Engineer: The target is a DNA-binding response regulator.

Target sequence: MRVIIADDHPVVRIGLRMLIDLSKTCVVVGEAEGPDSLSSLLSTTPCDLLVTDFSMPGNLQVDGLKMLSMVRRRYPSTAIILVTMFANVTTLRAAFAQGVMAIIAKGSSAKELPMAIKSVSEGQRFVSESLRATLVQADAEAQSSSPALSAKEHEVVRMLASGMTVSEIAGFFKRSVSTISKQKSMAMQRLGISTDVDLFAYARDNGMVH

Starting binder: MTPAQRLEMREFKRINLGLLRLFSEVLLQAGADRPAREFQRLFRVEFKRLKKELLERFERENQ

Analyst: All structures and outcomes here are computed predictions, plausible but not verified by measurement.

Engineer: Is L27Q/A32L/L42F in the binder likely to hurt the interaction?

Analyst: Yes, it likely does. In the starting design, our incumbent, Leu27 on helix 1 meets target Met18 and Leu22, Ala32 in the loop meets target Leu22, and Leu42 on helix 2 meets target Ile14. The edited binder has no reliable placement. Polar glutamine may suit that greasy patch poorly, but any of the edits could be responsible.

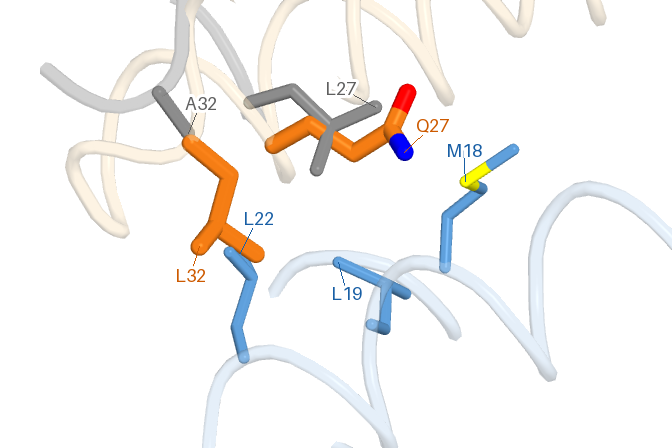
L27Q/A32L near target Met18, Leu19 and Leu22, overlaid on the incumbent's pose, with old side chains gray, new ones orange and target residues blue. Dashes in these pictures mark polar contacts in a single prediction; the description keeps to bonds found in a majority of the models.

Engineer: Is binding gained or reduced with V26L/F43M/R49M?

Analyst: Reduced, by prediction. Binder Val26 on helix 1 sits against target Leu19, Ala110 and Lys111. On helix 2, Phe43 covers target Val11 and Arg49 grazes target Pro10. This design has no dependable pose, so crowding at 26 and loss of the ring at 43 are only possible causes.

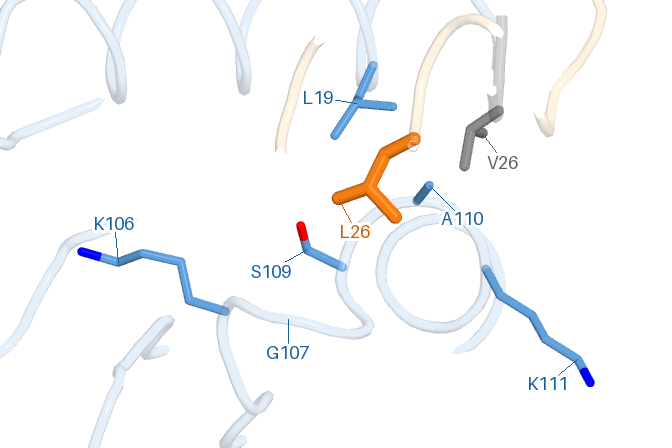
V26L beside target Leu19, Ala110 and Lys111.

Engineer: Would E38N compromise the binder's hold?

Analyst: Yes, a weaker hold is expected. Binder Glu38 on helix 2 lies against target Met18, and with asparagine the docking becomes uncertain. Glutamate's longer carbon stem may give methionine a surface that asparagine cannot supply.

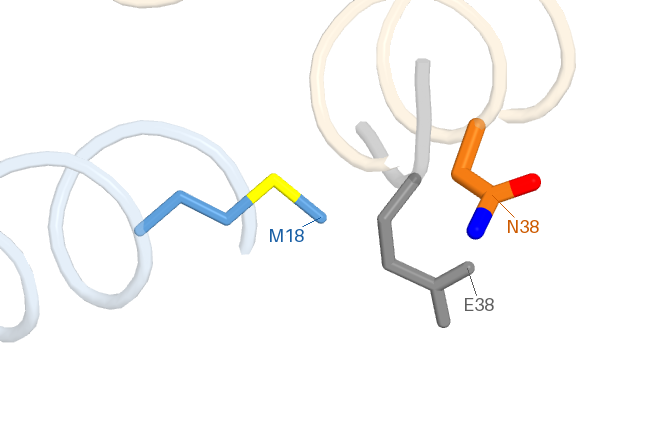
E38N next to target Met18.

Engineer: Does the binder attach better after F23V?

Analyst: No, it is predicted to attach less well. Binder Phe23 reaches from helix 1 to target Gly15, Leu16, Leu19 and Ala110. Glycine leaves room on a helix surface for a ring, and valine is probably too short to fill it. No clear binding arrangement emerges.

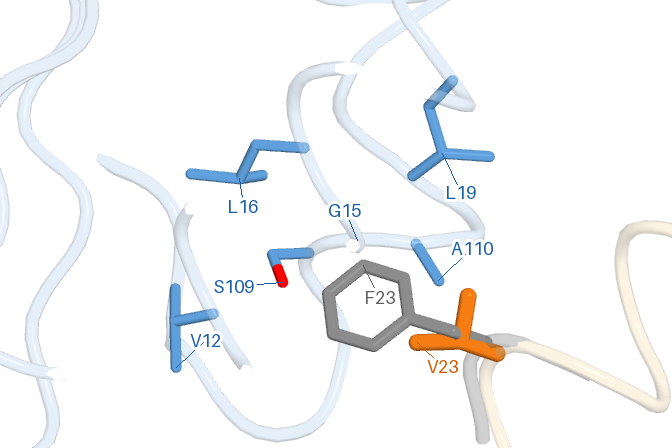
F23V overlaid on the incumbent's pose, near target Gly15, Leu16, Leu19 and Ala110.

Engineer: Should F39H/L42I/E46K be avoided?

Analyst: Yes, predicted binding drops sharply. Along binder helix 2, Phe39 covers target Ile14, Gly15 and Met18, Leu42 meets target Ile14, and Glu46 meets target Pro10 and Ile14. A more polar ring, altered branching and a reversed charge all arrive around one hydrophobic residue. The pose is unresolved, and their effects cannot be separated.

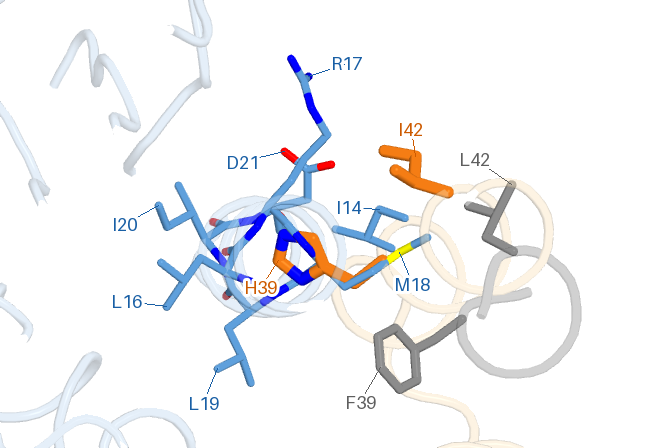
F39H/L42I overlaid on the incumbent's pose, near target Ile14 and Met18.

Engineer: Is N16E/L27F/F43L likely to harm the interaction?

Analyst: Yes, it is modelled as weaker. Binder Asn16 on helix 1 brushes target Val11, which binder Phe43 also covers, while binder Leu27 meets target Met18 and Leu22. Adding charge and removing a ring near that valine could be costly, but there is no trustworthy pose to check.

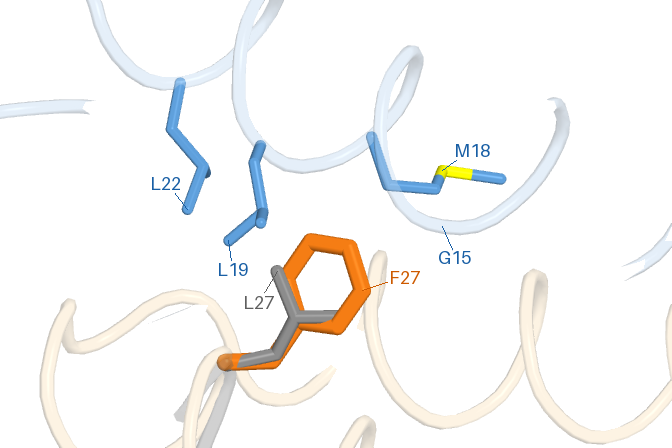
L27F overlaid on the incumbent's pose, near target Met18, Leu19 and Leu22.

Engineer: Does E46T gain or lose binding?

Analyst: It gains a great deal in the prediction, and this design becomes the incumbent. Binder Glu46 touches target Pro10 and Ile14, whereas threonine keeps only Ile14. Elsewhere, binder Leu27 gains target Leu19 and binder Phe39 gains target Val11. A small, uncharged side chain beside this nonpolar patch may let both helices settle more snugly.

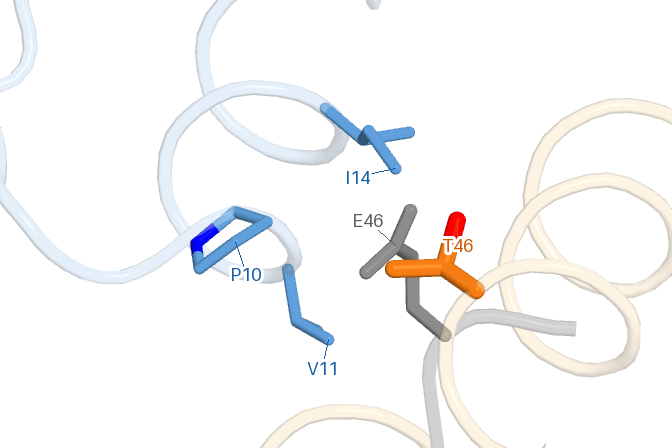
E46T beside target Pro10, Val11 and Ile14.

Engineer: With Thr46 carried forward, would L19M loosen the hold?

Analyst: Yes, a looser hold is predicted. Binder Leu19 on helix 1 rests on target Val11 and Val12. Methionine keeps Val12 but trades Val11 for target Lys106, and binder Phe23 loses its contact with target Val12. Branched leucine seems to fit the paired valines better than a flexible chain does.

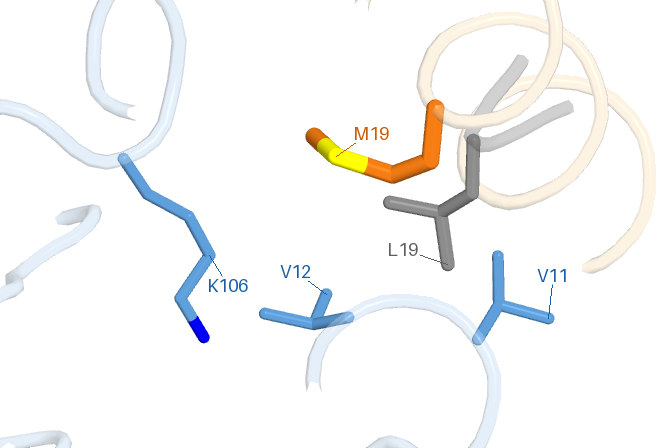
L19M with target Val11, Val12 and Lys106.

Engineer: Is attachment better after L42F/T46I/R49V?

Analyst: No, it is computed to be far poorer. Binder Phe42 and Ile46 both keep target Ile14, adding target Met18 and Pro10 respectively. Binder Val49 gives up arginine's glancing contact with that proline. Meanwhile binder Pro35 loses target Leu22, and binder Glu38 loses target Met18. Extra bulk may lift the start of helix 2 away, though no edit is isolated.

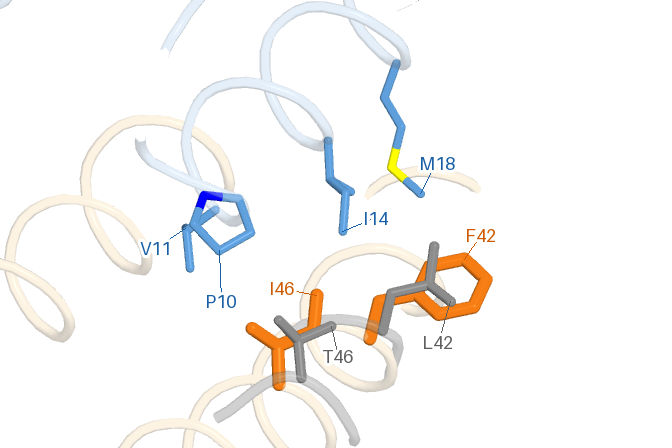
L42F/T46I against target Pro10, Val11, Ile14 and Met18.

Engineer: Is F39L an edit to avoid?

Analyst: Yes, expected binding falls steeply. In the incumbent, Phe39 spans target Val11, Ile14, Gly15 and Met18. With leucine, the binder finds no convincing position. Since leucine is also hydrophobic, the ring's breadth and flatness are probably what matter.

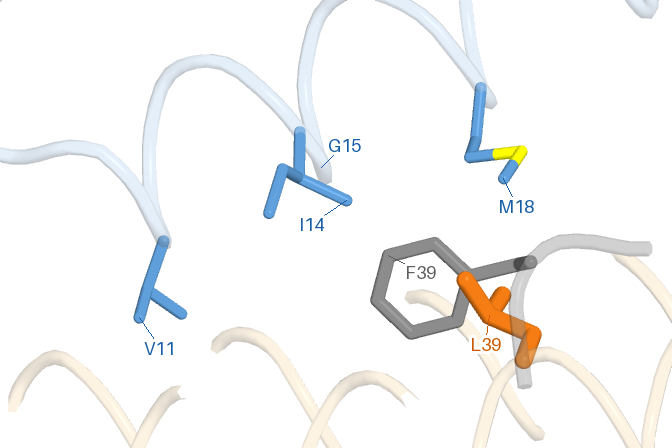
F39L facing target Val11, Ile14, Gly15 and Met18.

Engineer: Is P35W likely to hurt the interaction?

Analyst: Yes, the prediction is worse. Binder Pro35, early in helix 2, touches target Leu22, and tryptophan adds target Met18 and Asp21. The contacts do not explain the loss, but they show that touching more of the target need not help.

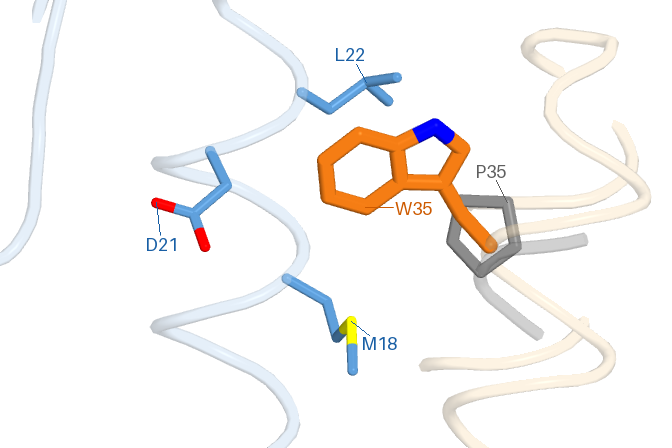
P35W beside target Met18, Asp21 and Leu22.

Engineer: Does binding rise or fall with F23Y/L27I/L50V?

Analyst: It is predicted to fall a long way. Binder Phe23 sits among target Val12, Gly15, Leu16 and Leu19, binder Leu27 meets target Met18, Leu19 and Leu22, and Leu50 on binder helix 2 covers target Pro10. Burying tyrosine's hydroxyl could be costly, but the new geometry is uncertain and the other edits may contribute.

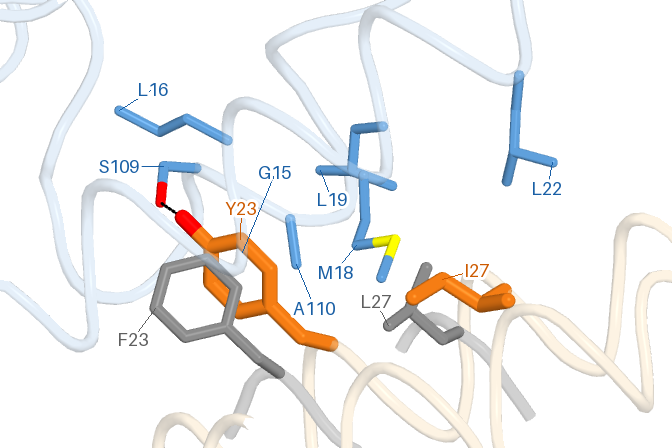
F23Y/L27I near target Gly15, Leu16, Met18, Leu19 and Leu22.

Engineer: Would I15F/L22N/L27F compromise the hold?

Analyst: Unlikely; the modelled hold is about the same, so the incumbent stays. On binder helix 1, Ile15 has no steady partner, while Phe15 reaches target His9, Met85 and Lys106. Binder Leu22 only skims target Lys106 and Gly107, while Asn22 hydrogen-bonds to that glycine's backbone. Binder Phe27 keeps leucine's partners. Binder Thr46 gains target Pro10, but binder Phe23 loses target Val12, so gains and costs may cancel.

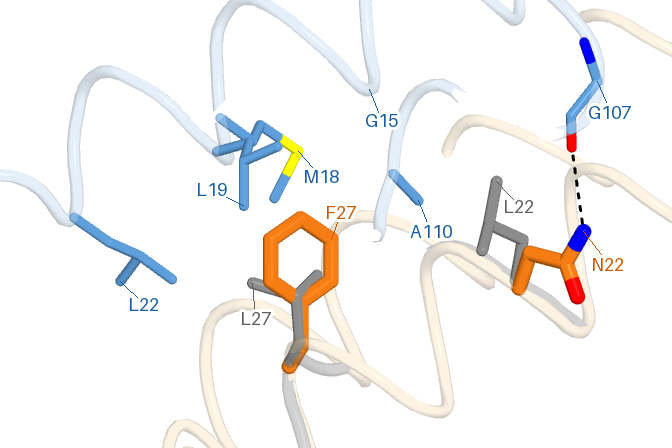
L22N/L27F near target Met18, Leu19, Leu22 and Gly107, with the incumbent overlaid on the new pose.

Engineer: Does the binder attach better with F43R?

Analyst: No, far less well by prediction, and without a well-defined pose. Binder Phe43 covers target Val11. Arginine would bring a charge, which prefers water or a polar partner, to a side chain that offers neither.

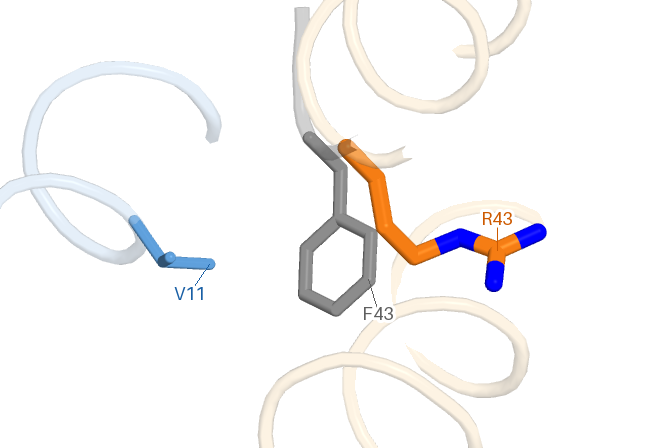
F43R overlaid on the incumbent's pose, beside target Val11.

Engineer: Should L7K/L19Q/T46V be avoided?

Analyst: Yes, computed binding drops. Binder position 7 on helix 1 makes no lasting target contact either way, and binder Val46 keeps threonine's contact with target Ile14. Binder Gln19 retains target Val12 but loses Val11, as methionine does. That makes it a suspect, though the other edits are not cleared.

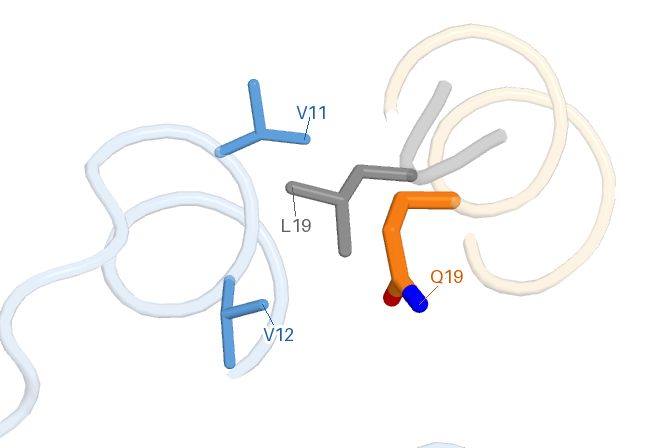
L19Q next to target Val11 and Val12.

Engineer: Is T46Y likely to damage the interaction?

Analyst: Yes, severe damage is predicted. Binder Thr46 fits against target Ile14, and with tyrosine the binder cannot be placed reliably. The large ring probably lacks room, which suggests that size matters here as well as charge.

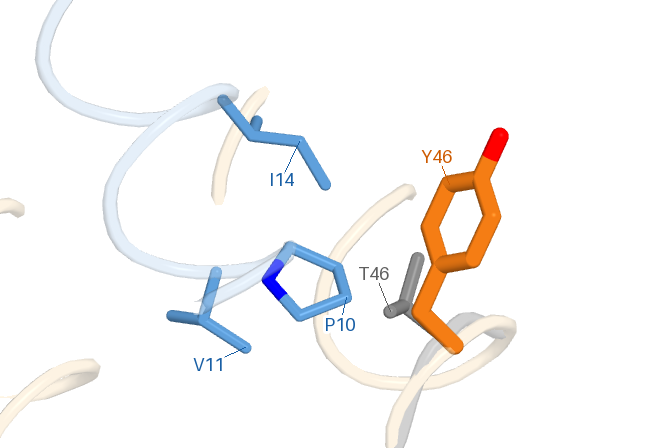
T46Y overlaid on the incumbent's pose, near target Pro10, Val11 and Ile14.

Engineer: Is binding gained or reduced with L22N/L27F/P35T?

Analyst: Gained, by prediction, making this the new incumbent. Binder Asn22 again replaces a faint contact with a hydrogen bond to the target's Gly107 backbone, and binder Phe27 keeps target Met18, Leu19 and Leu22. Binder Thr35 meets target Met18 where proline meets target Leu22. Binder Phe23 and Phe39 lose target Val12 and Val11 respectively. Since L22N/L27F is neutral alongside I15F, either adding Thr35 or retaining Ile15 could make the difference.

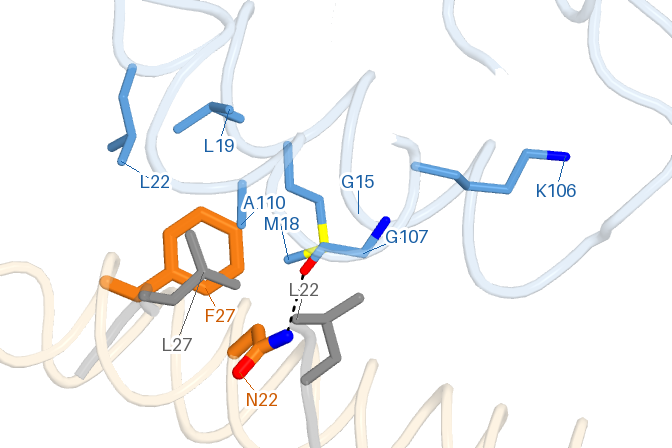
L22N/L27F with target Met18, Leu19, Leu22, Lys106 and Gly107.

Engineer: On that incumbent, would V26A weaken the hold?

Analyst: Unlikely; the expected hold is about the same, and the incumbent keeps valine. Binder Val26 touches target Ala110 and Lys111. Alanine retains only Ala110, while binder Leu19 picks up target His9. The position appears to tolerate a smaller side chain.

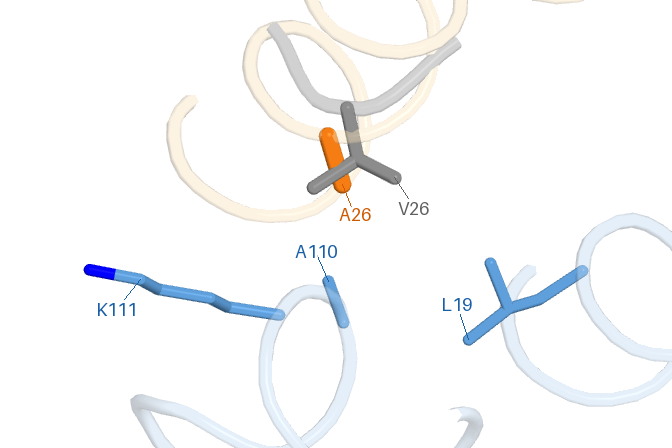
V26A beside target Leu19, Ala110 and Lys111.

Engineer: Which design is best overall?

Analyst: The one carrying L22N/L27F/P35T/E46T. It is predicted to bind far better than the start, with a confidently modelled interface.

Its sequence: MTPAQRLEMREFKRINLGLLRNFSEVFLQAGADRTAREFQRLFRVTFKRLKKELLERFERENQ

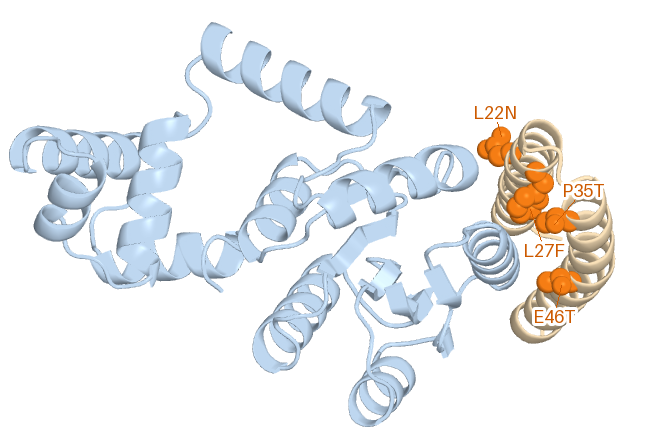
The whole final complex, with the target pale blue, the binder pale orange and side chains that differ from the start as orange spheres.

Engineer: What does this target want from a binder?

Analyst: The predictions favor two helices laying a mostly hydrophobic face over the target helix from Pro10 to Leu22. Binder Phe23 and Phe39 supply broad rings around target Gly15, while binder Leu19 and Phe43 cover target Val11. Replacing any of these alone lowers predicted binding in the designs tried, as does swapping binder Glu38, beside target Met18, for asparagine. Binder Ala32, Leu42 and Leu50 complete the nonpolar face, though none is edited alone.

The clearest predicted gain comes from small, uncharged threonine at binder position 46, beside target Ile14. Binder Asn22, Phe27 and Thr35 are favored as a set, combining a hydrogen bond to the target backbone with packing around target Met18. Position 26 accepts valine or alanine.

On the binder, the predictions argue against smaller aliphatic side chains at 23 or 39, methionine at 19, arginine at 43, glutamate at 46, and large rings at 35 or 46.